Tuning a minibinder against YlqD

The starting design is a 78-residue minibinder that lays its second helix along a helical surface of the YlqD protein from Cyanobacteriota. All structures and outcomes here are computed predictions, untested by experiment.

Target: MTDGHPLTIKRTITVRAVVTPRWKEDAERELSAAVSNSDQQLAQLEQEGQQLVSEIRRQSLNPLDPRVQEQVGSVQQQVASKRSELEEQKRTLLEQQRQVRELVFEQIVDQGQIEGTCKIRVGDNLVQKLQVAVLVRDGVIESIEGGETTAPETTTSESISL

Starting design: MSSSFSSSERAFRAIVKALIRRLKKAEEKGEPDPGDIRILIFQLYIASLDSGNPKGVYEAVKNSKDPKAIKKVLEKLL

Predicted structure:
Amino acid sequence: MTDGHPLTIKRTITVRAVVTPRWKEDAERELSAAVSNSDQQLAQLEQEGQQLVSEIRRQSLNPLDPRVQEQVGSVQQQVASKRSELEEQKRTLLEQQRQVRELVFEQIVDQGQIEGTCKIRVGDNLVQKLQVAVLVRDGVIESIEGGETTAPETTTSESISL
Amino acid sequence: MSSSFSSSERAFRAIVKALIRRLKKAEEKGEPDPGDIRILIFQLYIASLDSGNPKGVYEAVKNSKDPKAIKKVLEKLL
């Protein structure tokens, strides 16, 4: 094909943020909401499991029937397994809260990635085209790095989802 | 830009398909054990905790005792 016929491809753009007082307030709010939601899921899981166990037992004429005991055991196993998973997820959220509290103001943290596109042509350096990052302060882009140089890594590798 | 099902959404959809299949088989052989149906619906609830909008589906079916009504609700998700 011709030199001037570009291909459009997908590319991810790294988003980094400056830790500001507003950033910390927003991060704490989001993490507190996630912890609260996790607690609500745990409470509902216990309630739904107990209600189902009660219903299974109530529907049987013989609660000592091995089938009833097997059904109850299956429910209790599923509740225990999911509780353990949700508790692990909650522990991760609590650790993220601790990490947010310990961040130093003006520190740069990874905030995630967004998707975009770019055009590539014969002659481009593909690696340089794919290495793009934006730095954000309180919602405003301060800098965009990419294309020809790898941005110096001055941030921790901590990624805190908001 | 890119759109794909997460692993949680794929698991949820697989459980919905399995429930529909079990309900169809129960129609062919007569009514299924009520406890087994309740356990399958509970599995739907557990799978839905990761997918983001599943409480409405579970709430819609959790008190139903009619396998046909449950199947109809589940088929709308697919």

Binder F42 sits among target E48, G49, L52, V75 and V79, with I39, Y45, I46 and L49 packing alongside. Around them, binder D33, R38, D50 and K62 form salt bridges with target R67, E55, K82 and E48, respectively. Each mutant is built from and compared with the template, the best binder so far.

Binder R38 pairs with target E55, Y45 lies against target Q44, L45 and E48, I46 meets target Q78 and K82, and S2 has no steady partner. Do S2->D, R38->Y, Y45->V and I46->V strengthen the binder's hold?

Result: No, predicted binding gets far weaker, and the binder cannot be placed reliably. Losing a charge pair while shrinking two packing residues may remove too much support.

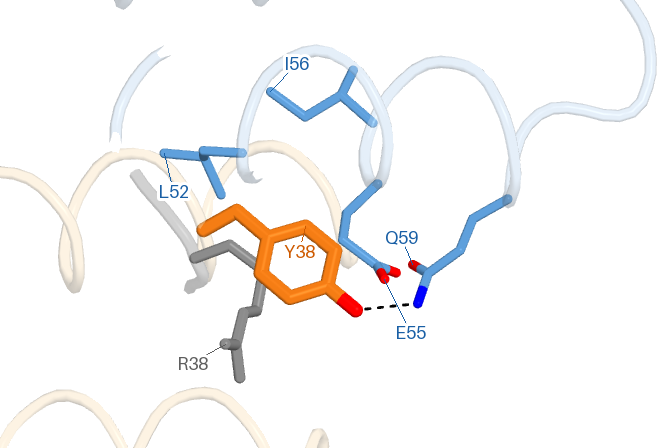
R38->Y is shown with the old side chain gray, the new one orange, and target L52, E55, I56 and Q59 blue. Dashes in these pictures mark polar contacts in a single prediction; the text counts only contacts that most of the models share.

Binder F42 fills the central patch, D50 pairs with target K82, and Y58 hydrogen-bonds to target E48. Will the target be bound less tightly after F42->L, D50->F and Y58->N?

Result: Yes, far less tightly in the prediction, with no dependable arrangement. Leucine may cover the patch poorly, though two polar partners also disappear.

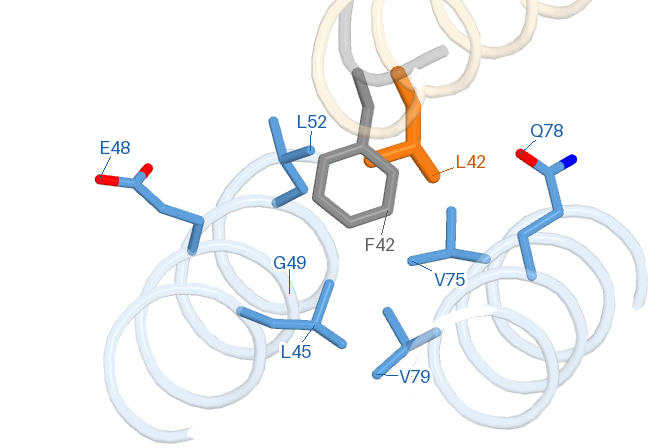
F42->L appears among target G49, L52, V75 and V79.

Binder D36 and Y58 hydrogen-bond to target Q71 and E48, while L49 touches target Q41 and K82. Would I regret ordering D36->A, L49->M and Y58->Q?

Result: Probably; modelled binding gets worse. Both hydrogen bonds vanish, M49 keeps only target K82, and binder Y45 loses target Q44 and L45, suggesting a general loosening.

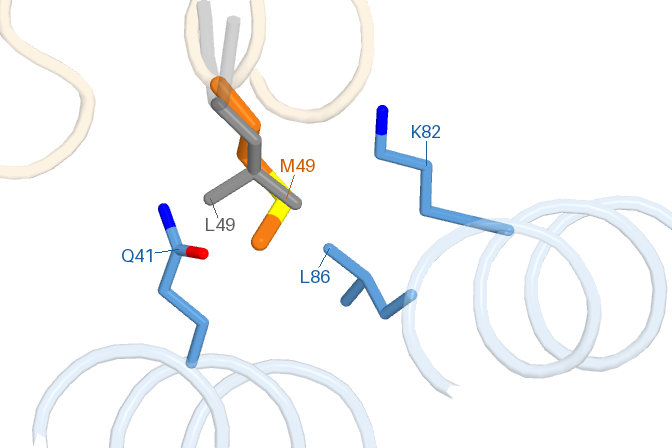
L49->M sits beside target Q41, K82 and L86.

Binder I39 nestles against target I56, Q71 and V75, L49 meets target Q41 and K82, and P34 and Q43 graze target Q59 and Q78. Do P34->H, I39->Y, Q43->Y and L49->S tighten the grip?

Result: No, computed binding is much weaker and the placement uncertain. Tyrosine may crowd the space around position 39, while serine offers little packing surface.

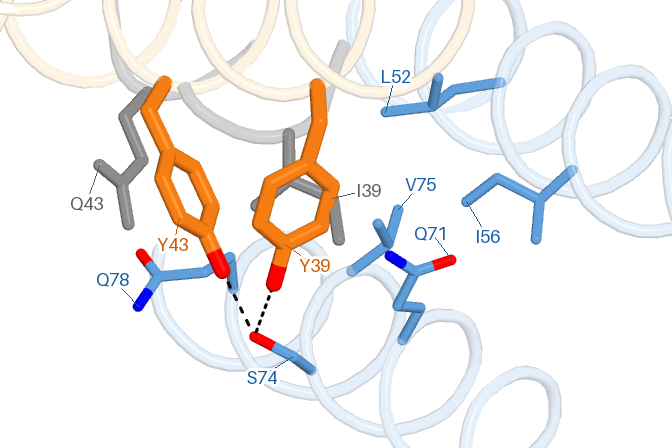
I39->Y and Q43->Y appear with target I56, Q71, V75 and Q78.

Binder D36 and Y58 hydrogen-bond to target Q71 and E48, Q43 brushes target Q78, and S2 makes no lasting contact. Will the target be held less tightly after S2->A, D36->T, Q43->N and Y58->H?

Result: Yes, less tightly, as modelled. H58 preserves the tyrosine's contacts and N43 hydrogen-bonds to target Q78, but T36 disengages and binder I39 leaves target V75. Those losses apparently outweigh the gain.

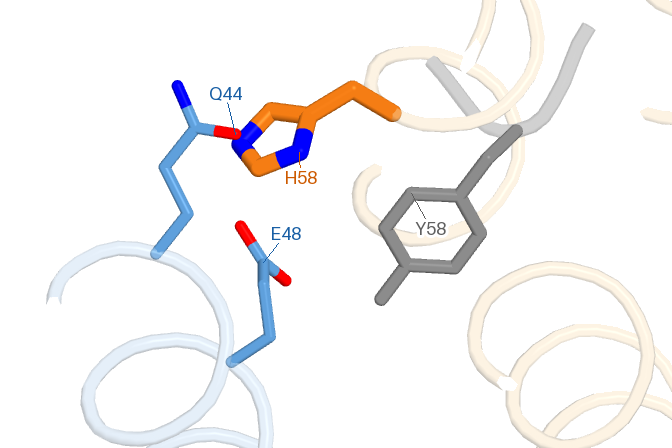
Y58->H lies near target Q44 and E48.

Binder P34, G35 and Q43 skim target Q59, Q71 and Q78, while I39 rests on target I56, Q71 and V75. Is a mutant with P34->A, G35->F, I39->Q and Q43->I one I'd regret ordering?

Result: Probably; predicted binding worsens. F35 reaches target I56 and Q71, but Q39 merely grazes target L52, and binder D33's salt bridge and D36's hydrogen bond break. Polar glutamine may suit this partly hydrophobic spot poorly.

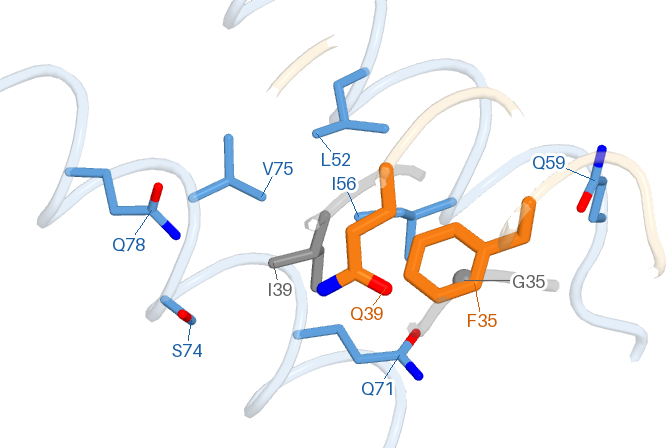
I39->Q and G35->F are drawn with target L52, I56, Q71 and V75.

Binder D33 and R38 pair with target R67 and E55, D33 and D36 hydrogen-bond to target Q71, and I46 meets target Q78 and K82. Do D33->N, D36->F, R38->Y and I46->L strengthen binding?

Result: No, it is predicted to weaken greatly. L46 keeps its partners and Y38 hydrogen-bonds to target Q59, but N33 and F36 disengage. The lost acidic anchors and charge pair with target E55 are plausible causes.

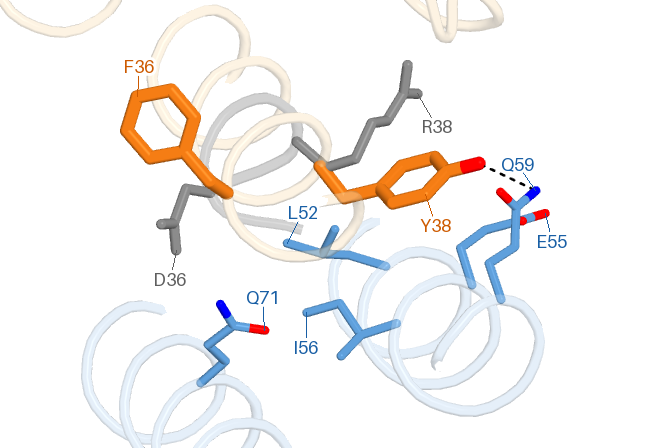
R38->Y and D36->F appear with target L52, E55, Q59 and Q71.

Binder D50 and K62 pair with target K82 and E48, E59 sits near the like-charged target E48, and M1 has no steady partner. Will M1->Y, D50->F, E59->Q and K62->L loosen the hold?

Result: Yes, the modelled hold is far looser, with no trustworthy placement. Easing repulsion seemingly cannot repay the removal of two salt bridges.

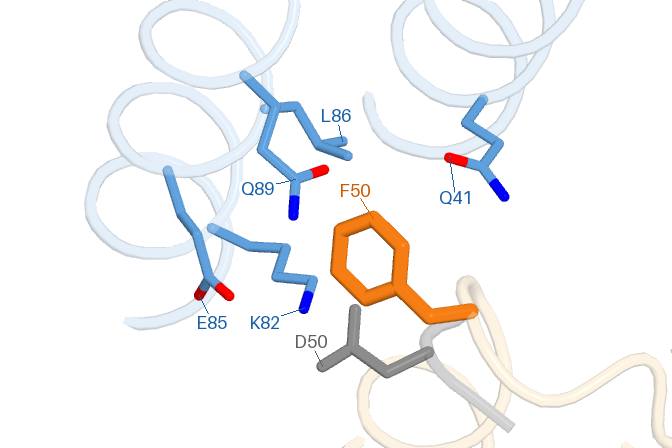
D50->F is shown beside target K82, E85 and L86.

Binder Y45 covers target Q44, L45 and E48, D50 pairs with target K82, Y58 hydrogen-bonds to target E48, and M1 is unengaged. Would I regret ordering M1->R, Y45->S, D50->N and Y58->R?

Result: Probably; computed binding gets much worse. S45 hydrogen-bonds to target E48, but N50 makes only glancing contacts, R58 finds no partner, and binder K62 loses its bridge. A small polar residue probably cannot replace a ring's packing.

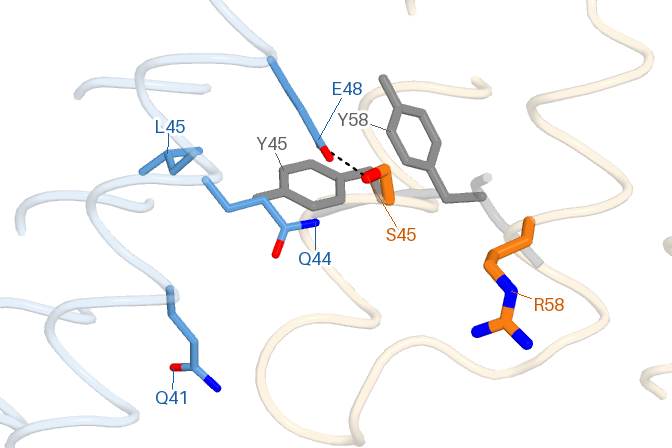
Y45->S and Y58->R appear with target Q44, L45 and E48.

Binder Q43 grazes target Q78, I46 meets target Q78 and K82, and D50 lies by target K82 and E85. Do Q43->R, I46->V and D50->R strengthen the hold?

Result: No, predicted binding gets weaker. R43 leans on target Q78, and V46 retains only target K82. R50 pairs with target E85 but sits near the positive K82, which may be the more valuable partner.

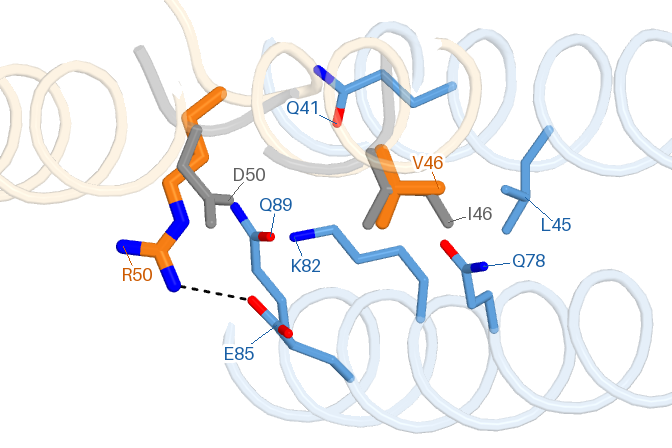
I46->V and D50->R are drawn with target Q78, K82 and E85.

Binder R38 touches target L52 and E55, while Y45 and Y58 both press against target E48. Will the target be bound less tightly after R38->F, Y45->R and Y58->F?

Result: Yes, the expected hold is looser. F38 packs but cannot pair with target E55. R45 bridges to target E48, yet binder K62 loses that bridge and F58 hardly reaches it, so the new pair may only replace an old one.

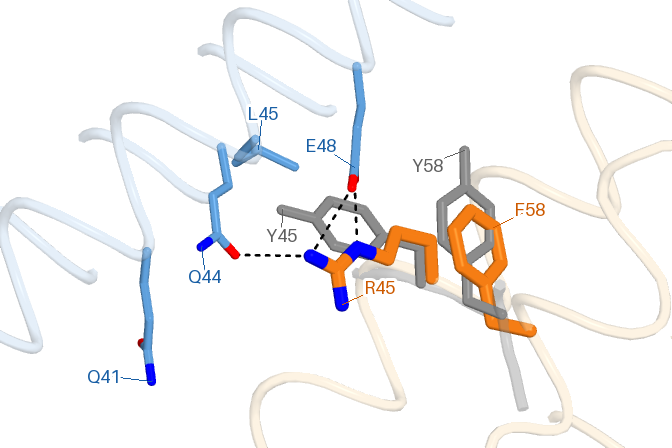
Y45->R and Y58->F sit near target Q44, L45 and E48.

Binder R38 touches target L52 and E55, I39 meets target I56, Q71 and V75, L49 meets target Q41 and K82, and I41 is off the interface. Would I regret ordering R38->Q, I39->V, I41->N and L49->M?

Result: No, predicted binding improves, and this mutant becomes the template. Q38 hydrogen-bonds to target E55 and Q59, M49 adds target L45, and binder K65 now bridges to target E55. These gains may outweigh V39 keeping only target Q71 and binder Y45 and Y58 losing hydrogen bonds, but no single mutation can take the credit.

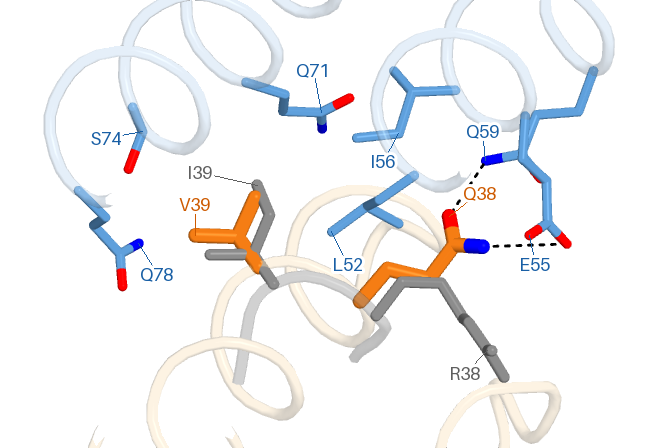
I39->V and R38->Q appear with target L52, E55, Q59 and Q71.

In this template, binder D36 hydrogen-bonds to target Q71, Y45 covers target L45 and E48, and S7 has no steady partner. Do S7->A, D36->E and Y45->F strengthen the grip?

Result: No, modelled binding stays roughly where it was, and the template is kept. E36 only brushes target Q71, while F45 covers target Q44, L45 and E48. The ring probably matters more than its hydroxyl.

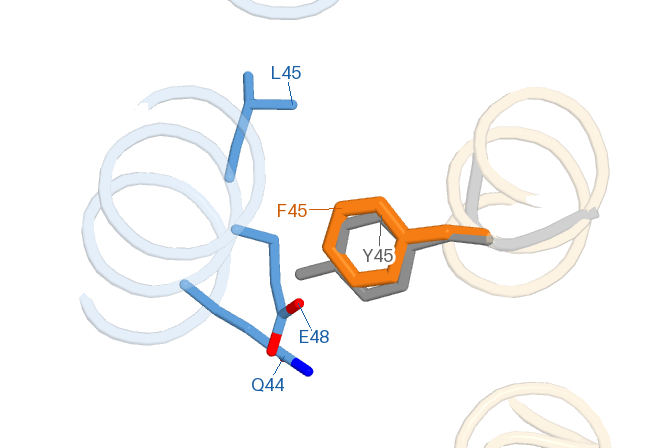
Y45->F lies beside target Q44, L45 and E48.

Binder G35 skims target Q59 and Q71, I46 rests on target K82, and K62 pairs with target E48. Will the target be held less tightly after G35->N, I46->L and K62->E?

Result: Yes, less tightly by prediction. N35 hydrogen-bonds to target Q71 and L46 adds target Q78, but E62 disengages, and binder Q38 and V39 lose their links to target Q59 and Q71. Reversing the charge facing target E48 likely contributes.

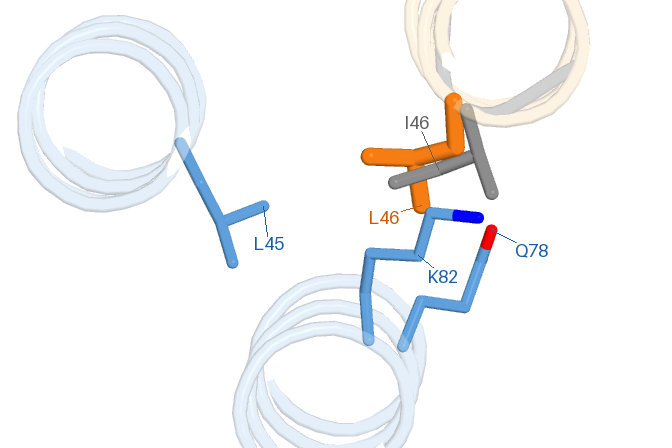
I46->L is shown with target L45, Q78 and K82.

Binder F42 occupies the patch around target L52, V75 and V79, Q43 grazes target Q78, and K65 pairs with target E55. Would I regret ordering F42->R, Q43->Y and K65->E?

Result: Probably; computed binding gets far worse, and no reliable complex emerges. A charge in the hydrophobic center and an acid facing another acid are both plausible penalties.

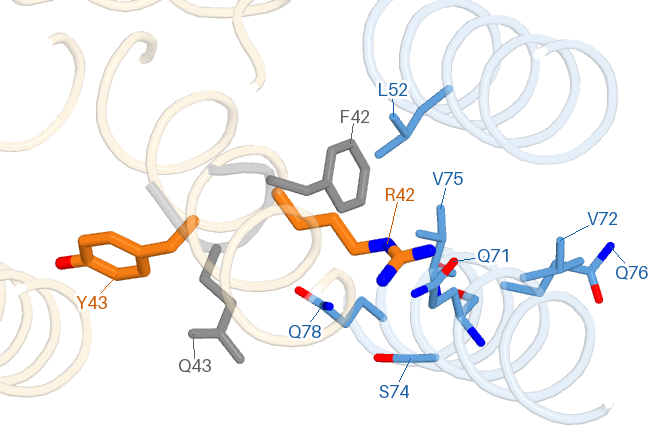
F42->R and Q43->Y are overlaid on the template's pose beside target L52, V75 and Q78.

Binder I46 rests on target K82, K65 pairs with target E55, and I15 makes no lasting target contact. Do I15->T, I46->V and K65->R strengthen the binder's hold?

Result: Yes, predicted binding strengthens, and all three are kept. V46 and R65 retain their partners, binder Q43 settles against target Q78, Y45 regains its hydrogen bond to the target L45 backbone, and M49's backbone bonds to target Q41. Valine may let the helix seat more closely, but it also appears in two losing mutants, so any benefit seems to depend on context.

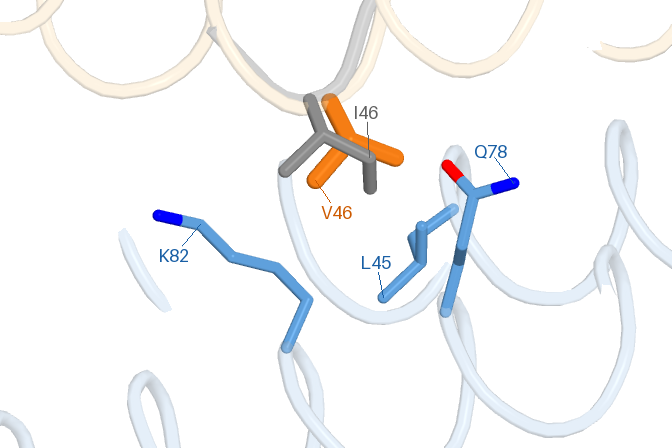
I46->V appears with target L45, Q78 and K82.

This last mutant is the best overall and is predicted to bind far better than the start. It carries I15->T, R38->Q, I39->V, I41->N, I46->V, L49->M and K65->R.

Final design: MSSSFSSSERAFRATVKALIRRLKKAEEKGEPDPGDIQVLNFQLYVASMDSGNPKGVYEAVKNSRDPKAIKKVLEKLL

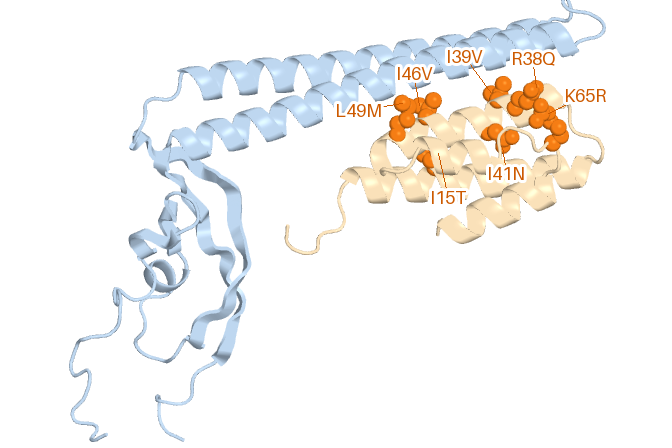
The final complex shows the target in pale blue, the binder in pale orange, and side chains changed from the start as orange spheres.

Because the mutations come in groups, the preferences at each position are inferences. The predictions favor a binder with phenylalanine at 42 on the target's hydrophobic patch, an aromatic ring at 45, compact branched residues at 39 and 46, and a flexible hydrophobic residue at 49. Around that core, they favor acids at 33, 36 and 50 facing target R67, Q71 and K82, glutamine at 38 reaching target E55 and Q59, tyrosine at 58 against target E48, and positive charges at 62 and 65 for target E48 and E55. They disfavor replacing binder F42, putting aromatic rings at 38 or 39, and giving up the outer salt bridges for extra packing.